Nanobody design against a Bacteroidia plasmid stabilization protein

The target was a plasmid stabilization protein from Bacteroidia.

Target sequence: MSYPVRYSTRAYTEYEEILEYVFENFGANVAAKIDRYFEEMIDHIAVNPYLYPYSNKKKNLRRCVISSQTTLYYRFNGEYVELASFRGNRMNPETLSL

Starting nanobody, numbered sequentially along the chain: QVQLVESGGGLVQAGGSLRLSCAVSGRTFSLKYVGWFRQAPGKEREFVAGIHAKLGFTYVADSAKGRFTISRDNAKNSVYLQMDSLKPEDTALYYCAAQDGLEVRLVDSVEAYDYWGQGTQVTVSS

The predicted pose of the binder on its target:
Amino acid sequence: MSYPVRYSTRAYTEYEEILEYVFENFGANVAAKIDRYFEEMIDHIAVNPYLYPYSNKKKNLRRCVISSQTTLYYRFNGEYVELASFRGNRMNPETLSL
Amino acid sequence: QVQLVESGGGLVQAGGSLRLSCAVSGRTFSLKYVGWFRQAPGKEREFVAGIHAKLGFTYVADSAKGRFTISRDNAKNSVYLQMDSLKPEDTALYYCAAQDGLEVRLVDSVEAYDYWGQGTQVTVSS
């Protein structure tokens, strides 16, 4: 049993950019593995949206370090999970505009 | 608003090859995956192979690895399943399917596919 998961427009664009970067620099096999891995990690959030802590409780924003290089920000409203942003771990979280 | 039309099915001897085609039309810009599934009589529909619609990287089920290859031709808006070293257990109705990218869903989950073709029969004789 799991909740629906939806991309925000921003998260969709950022995820596509990550896959494109991986494809261009590491090839199709690595891109497919990363895509599968991210989908599996997001499925864990779909099963338990409370799994990861708030990064900003006032904005209902939770933070998952989904890989060594990428952090996923998401919201849960009791009905579905919204993926808010995928960000590189080297980026300053305080510049995140959500 | 997405139509999928399979072709290329038929009867082939074990060890032979066959190439399935799937013509994809309609509002295709939001598709994430195009995949091939198969259903043998009395069995559930199972994933065979999938391709990322935009980037073209692929997924192949363990039962088909090394024997089946999925590819695409963007100029013809078509996806292909090349099937080599066919076995009698590959006999099934083969479906082309497409997954909308608006929700996060797994490439190999039948429930994750929104659009389906009518299927093309593959029969492998021993």

All structures and effects on binding were predicted by computer rather than measured.

The first candidate carried A112G in CDR3 and was probably a stronger binder than the starting design. Neither residue kept a contact with the target, so the contacts did not explain the gain. This candidate became the reference, the best design so far, on which further changes were made.

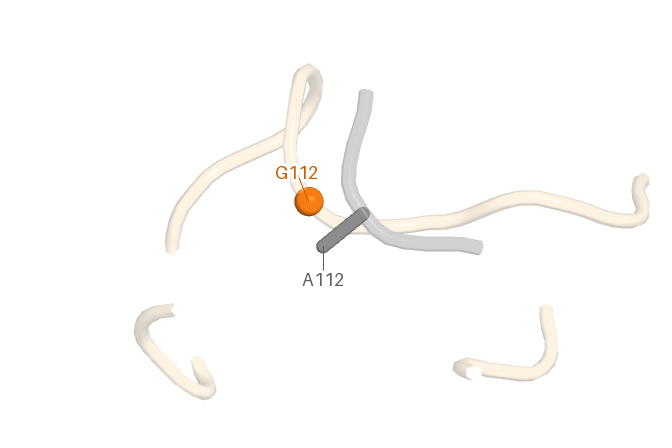
A112G, with no target residue near enough to draw; close-ups show old side chains in gray, new ones in orange and target residues in blue. Here and below, any dashes link polar atoms that lie close in one sampled model; the text follows the consensus of the predictions, so the two can differ.

Relative to the reference, G101I in CDR3 seemed to leave complex formation unaffected. The glycine had only grazed target Y7 and Y12, whereas isoleucine rested against Y12. That contact apparently added little on its own, and the change was set aside.

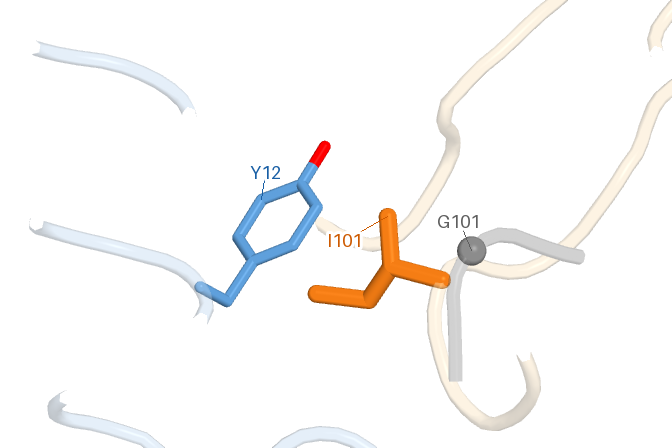
G101I beside target Y12.

A candidate combining Y33I in CDR1 with L55N and F57S in CDR2 was predicted to bind far less strongly than the reference. Binder Y33 had hydrogen-bonded to target D35 and E39, L55 had lain against L19 and E20, and F57 had covered A28, A31, A32 and D35. The candidate could not be placed reliably on the target and was dropped. Losing both hydrogen bonds and hydrophobic cover was a plausible cause, but no single change could be blamed.

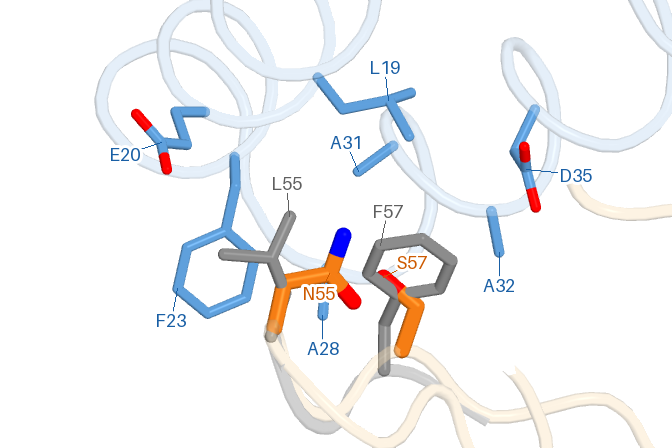
F57S and L55N overlaid on the earlier pose, with target L19, E20, F23, A28, A31, A32 and D35.

For K32Y in CDR1, predicted binding was far lower, and the reference stood. The lysine had formed salt bridges with target D35 and E39, which a neutral ring cannot make. No dependable binding geometry emerged, suggesting that this acidic patch needed the positive charge or had no room for tyrosine.

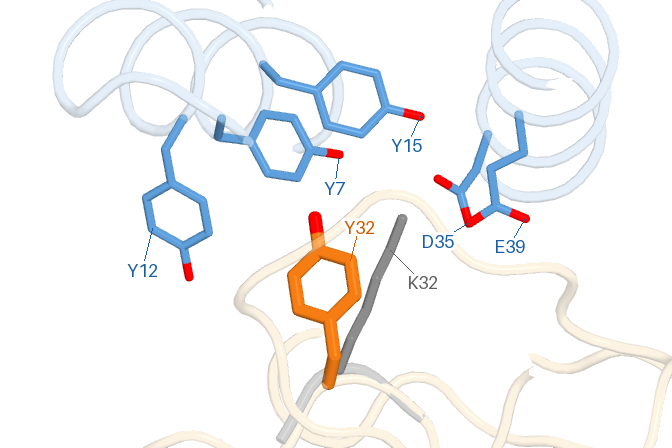
K32Y overlaid on the earlier pose, with target Y7, Y12, Y15, D35 and E39.

Modelling L106I in CDR3 gave a loss in binding relative to the reference, and it was not kept. Leucine had packed against target E39, while the isoleucine candidate's placement was uncertain. The two residues are equal in size, so branching nearer the backbone may have spoiled the fit.

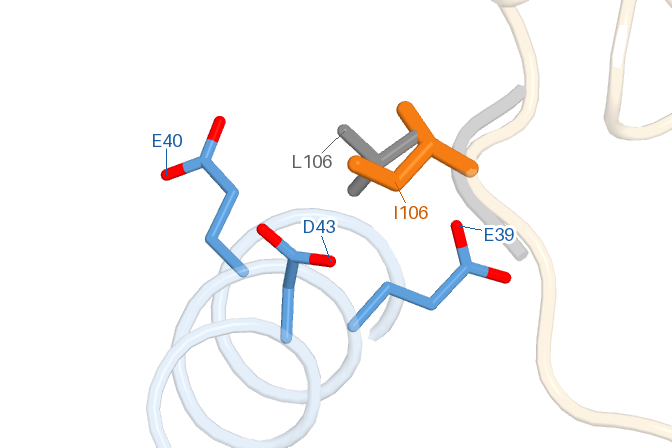
L106I near target E39, E40 and D43.

With H52K in CDR2 and G101I and V104A in CDR3, the next candidate won on predicted affinity and became the reference. Binder H52 had only brushed target L19 and D35, but K52 formed a salt bridge with D35. I101 again met target Y12. A104 lost valine's contact with target I42 while keeping the packing against V5 and Y7 and the backbone hydrogen bond to V5. Elsewhere, binder K32 traded its bridge to D35 for contact with Y12, and binder E103 lost its bridge to R6. Since G101I alone had been neutral, the gain presumably needed at least one of the other changes.

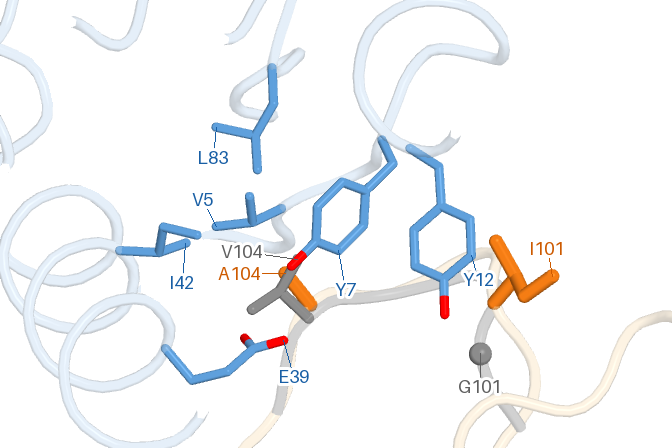
V104A and G101I among target V5, Y7, Y12 and I42.

Carrying V107R in CDR3, the binder was probably weaker than the reference, which was retained. Valine had scarcely reached target R36. Arginine formed a salt bridge with target E39 but also lay against R36, and repulsion between the two positive charges may have outweighed both that bridge and a new contact between binder F57 and target F23.

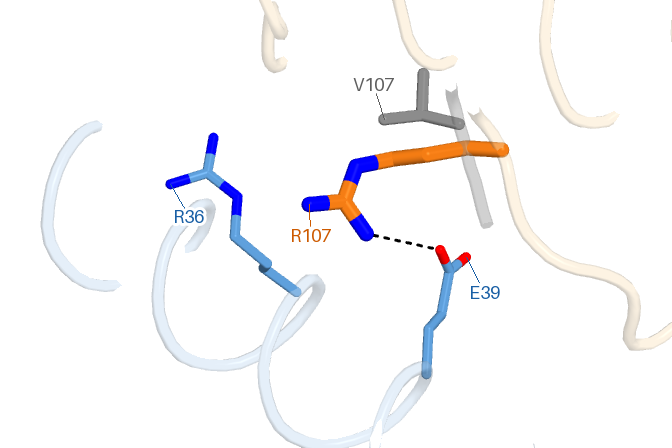
V107R with target R36 and E39.

Together, K32V in CDR1 and R105I and D108E in CDR3 were predicted to strongly disfavor complex formation, and were discarded. Binder K32 had contacted target Y12 and paired with E39, R105 had skimmed S2 and E39, and D108 had paired with R36. No reliable complex was obtained. Loss of the lysine was a likely contributor, given K32Y, though it was not isolated here.

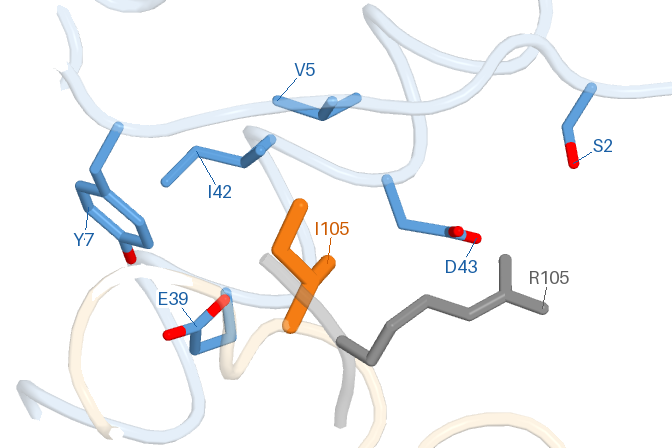
R105I overlaid on the earlier pose, with target S2, V5, Y7, E39, I42 and D43.

The candidate with T58N in CDR2 and I101W and D108E in CDR3 was expected to bind more strongly than the reference, and replaced it. Where isoleucine had reached only target Y12, tryptophan spread across Y7, Y12, Y15 and E16, although binder K32 lost its contact with Y12. Binder position 58 still hardly touched target A32, and E108 preserved the salt bridge to target R36. The broad ring among the target's tyrosines was the likeliest source of the gain, but the changes were tested together.

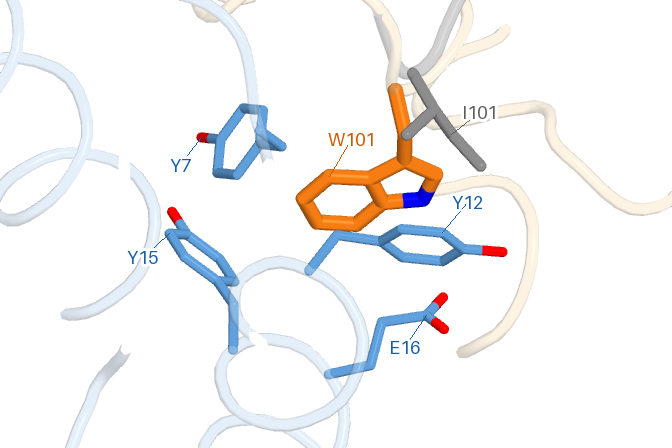
I101W against target Y7, Y12, Y15 and E16.

For Q99R with V107R, both in CDR3, computed binding was far lower, and neither was kept. Binder Q99 had made no lasting contact, and V107 only a marginal one with target R36. The candidate had no trustworthy pose, so contacts could not show why the two arginines were so costly.

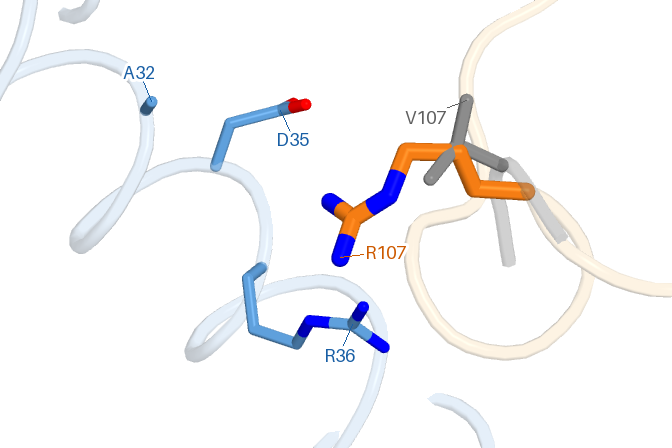
V107R overlaid on the earlier pose, with target A32, D35 and R36.

V107R was then examined alone on the current reference, and the result was a large predicted loss. Arginine again paired with target E39 while sitting near R36. Binder Y33, K52 and K54 gained polar contacts, but F57 left target A28, and binder L102 and A104 lost their backbone hydrogen bonds to target Y7 and V5. Pulling CDR3 off that strand may have been the main cost, and the change was rejected.

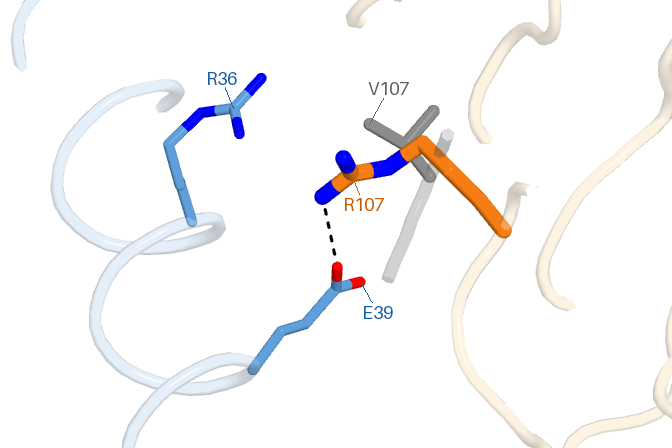
V107R beside target R36 and E39.

A candidate with F29S in CDR1 and W101I and V107R in CDR3 lost heavily on predicted affinity and was dropped. Binder position 29 made no steady contact either way. Isoleucine shrank the tryptophan's footprint to target Y12, and R107 again bridged to target E39 near R36. Binder F57 lost its hold on target A28 and D35, and new contacts from binder K32, Y33 and K52 apparently did not compensate.

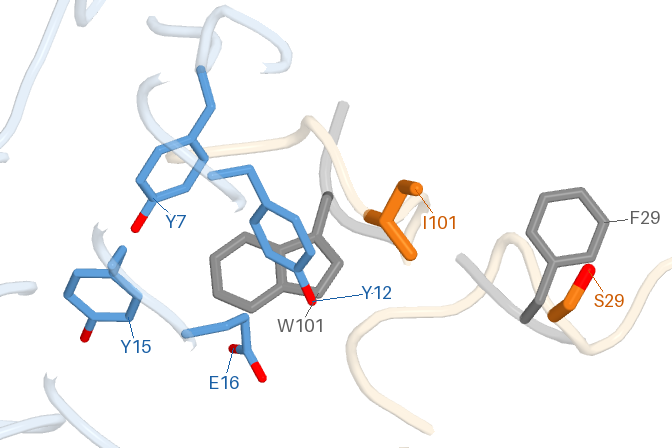
W101I and F29S, with target Y7, Y12, Y15 and E16.

Carrying K54D in CDR2, the binder was predicted to be about as strong as the reference, which stayed. Lysine had only grazed target E16, and aspartate put a like charge near it. Binder K52 switched from target D35 to E16, while W101 gained target S8 and T9 and lost Y15. These shifts may have offset any repulsion.

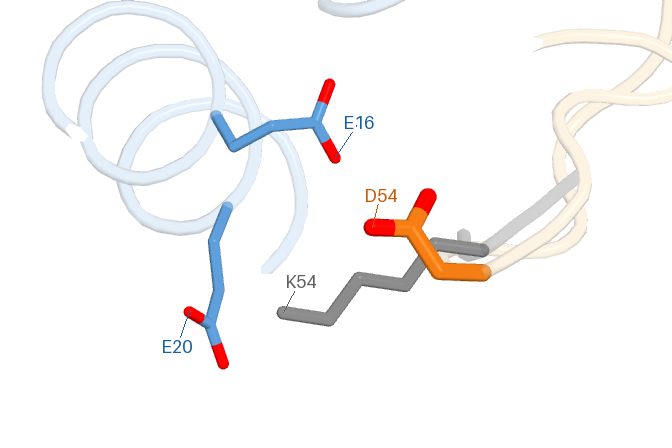
K54D near target E16 and E20.

Y59W in CDR2 with V107R in CDR3 seemed to favor complex formation in the model, and this candidate became the reference. Binder Y59 had packed against target A32 and hydrogen-bonded to D35, whereas W59 made no steady contact. R107 took over those partners, bonding to the backbone of A32 and forming a salt bridge with D35, though it remained close to R36. Binder K32, Y33 and K52 gained contacts with target Y12, E39 and E16 respectively, while K52 stopped packing against D35 and W101 left Y15 and E16. Because V107R alone had hurt, replacing the tyrosine may have opened a better site for arginine, although Y59W was never tested alone.

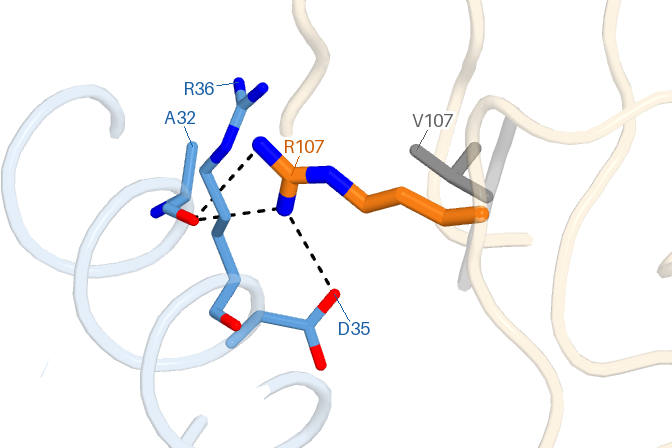
V107R with target A32, D35 and R36.

With F29S alone in CDR1, the binder was predicted to hold the target more strongly than the reference, and the change was carried forward. Neither residue had a steady target contact, and binder K52 lost its salt bridge to D35, so the contacts offered no explanation.

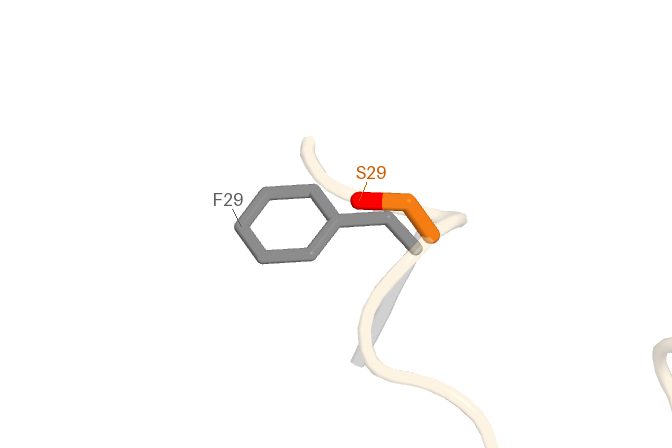
F29S, with no target residue near enough to draw.

For Y33K in CDR1, predicted binding was far lower, and the tyrosine was retained. It had packed against and hydrogen-bonded to target D35, while lysine paired with E39 instead. Binder K52 and K54 also gained salt bridges, but F57 lost target A28 and R107 lost its bond to A32. The ring's fit apparently mattered more than extra charge pairs.

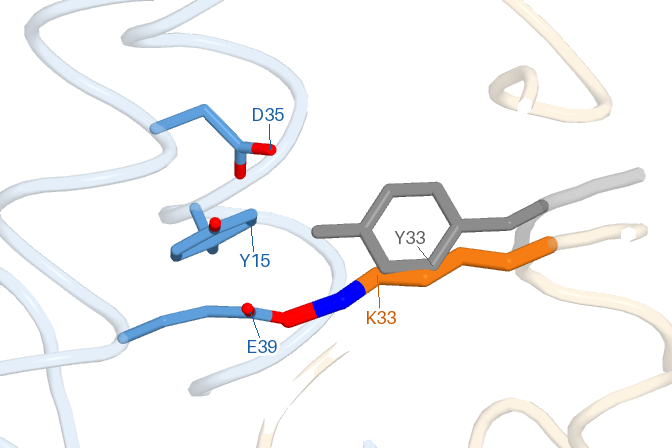
Y33K with target Y15, D35 and E39.

Modelling F57L in CDR2 with R105N and L106I in CDR3 gave a large loss in binding relative to the reference. Binder F57 had spanned target L19, F23, A28, A31, A32 and D35, while L106 had packed against E39 and R105 had brushed it. The candidate could not be positioned with confidence and was dropped. Leucine may have been too small to replace the ring, but L106I had also hurt on its own.

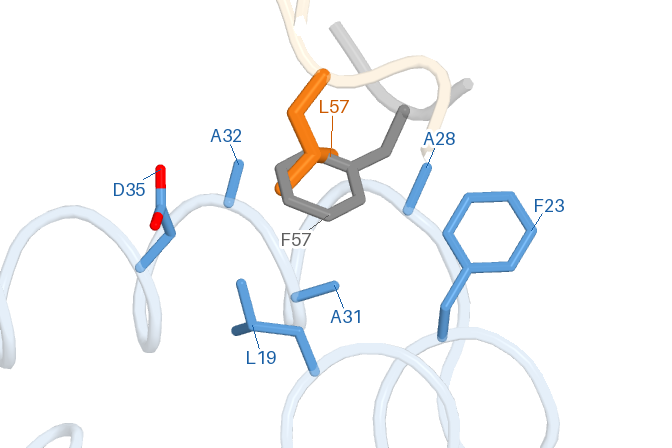
F57L with target L19, F23, A28, A31, A32 and D35.

The best design carried F29S, H52K, T58N, Y59W, G101W, V104A, V107R, D108E and A112G. It was predicted to bind far better than the start, with a confidently modelled interface.

Final sequence: QVQLVESGGGLVQAGGSLRLSCAVSGRTSSLKYVGWFRQAPGKEREFVAGIKAKLGFNWVADSAKGRFTISRDNAKNSVYLQMDSLKPEDTALYYCAAQDWLEARLRESVEGYDYWGQGTQVTVSS

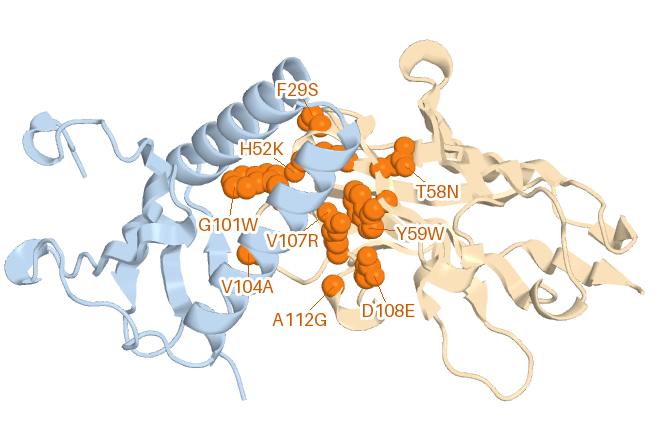
The final complex, with the target in pale blue, the binder in pale orange and side chains that differ from the start as orange spheres.

Overall, the predictions favored a binder that paired CDR3 with the target's strand and covered its helices with large nonpolar side chains. Binder L102 and A104 bonded to target Y7 and V5 through the backbone, and a small side chain sufficed at 104. Binder W101 lay against target Y7, T9 and Y12, L55 and F57 covered the surface around L19, F23 and A28 to A32, and L106 rested on E39.

Among polar contacts, the predictions favored keeping binder K32 and Y33, the latter bonded to target D35. The best design also paired binder K52 with target E16, and acidic binder residues 103 and 108 with target R6 and R36. Arginine at 107 was favored only alongside Y59W, where it reached target D35. The changes to avoid were replacing K32 or Y33, putting isoleucine at 106 and, on the evidence of combined changes only, shrinking F57 or W101 or making L55 polar. Extra salt bridges did not rescue predicted binding when the strand pairing or the contact of binder F57 with target A28 was lost.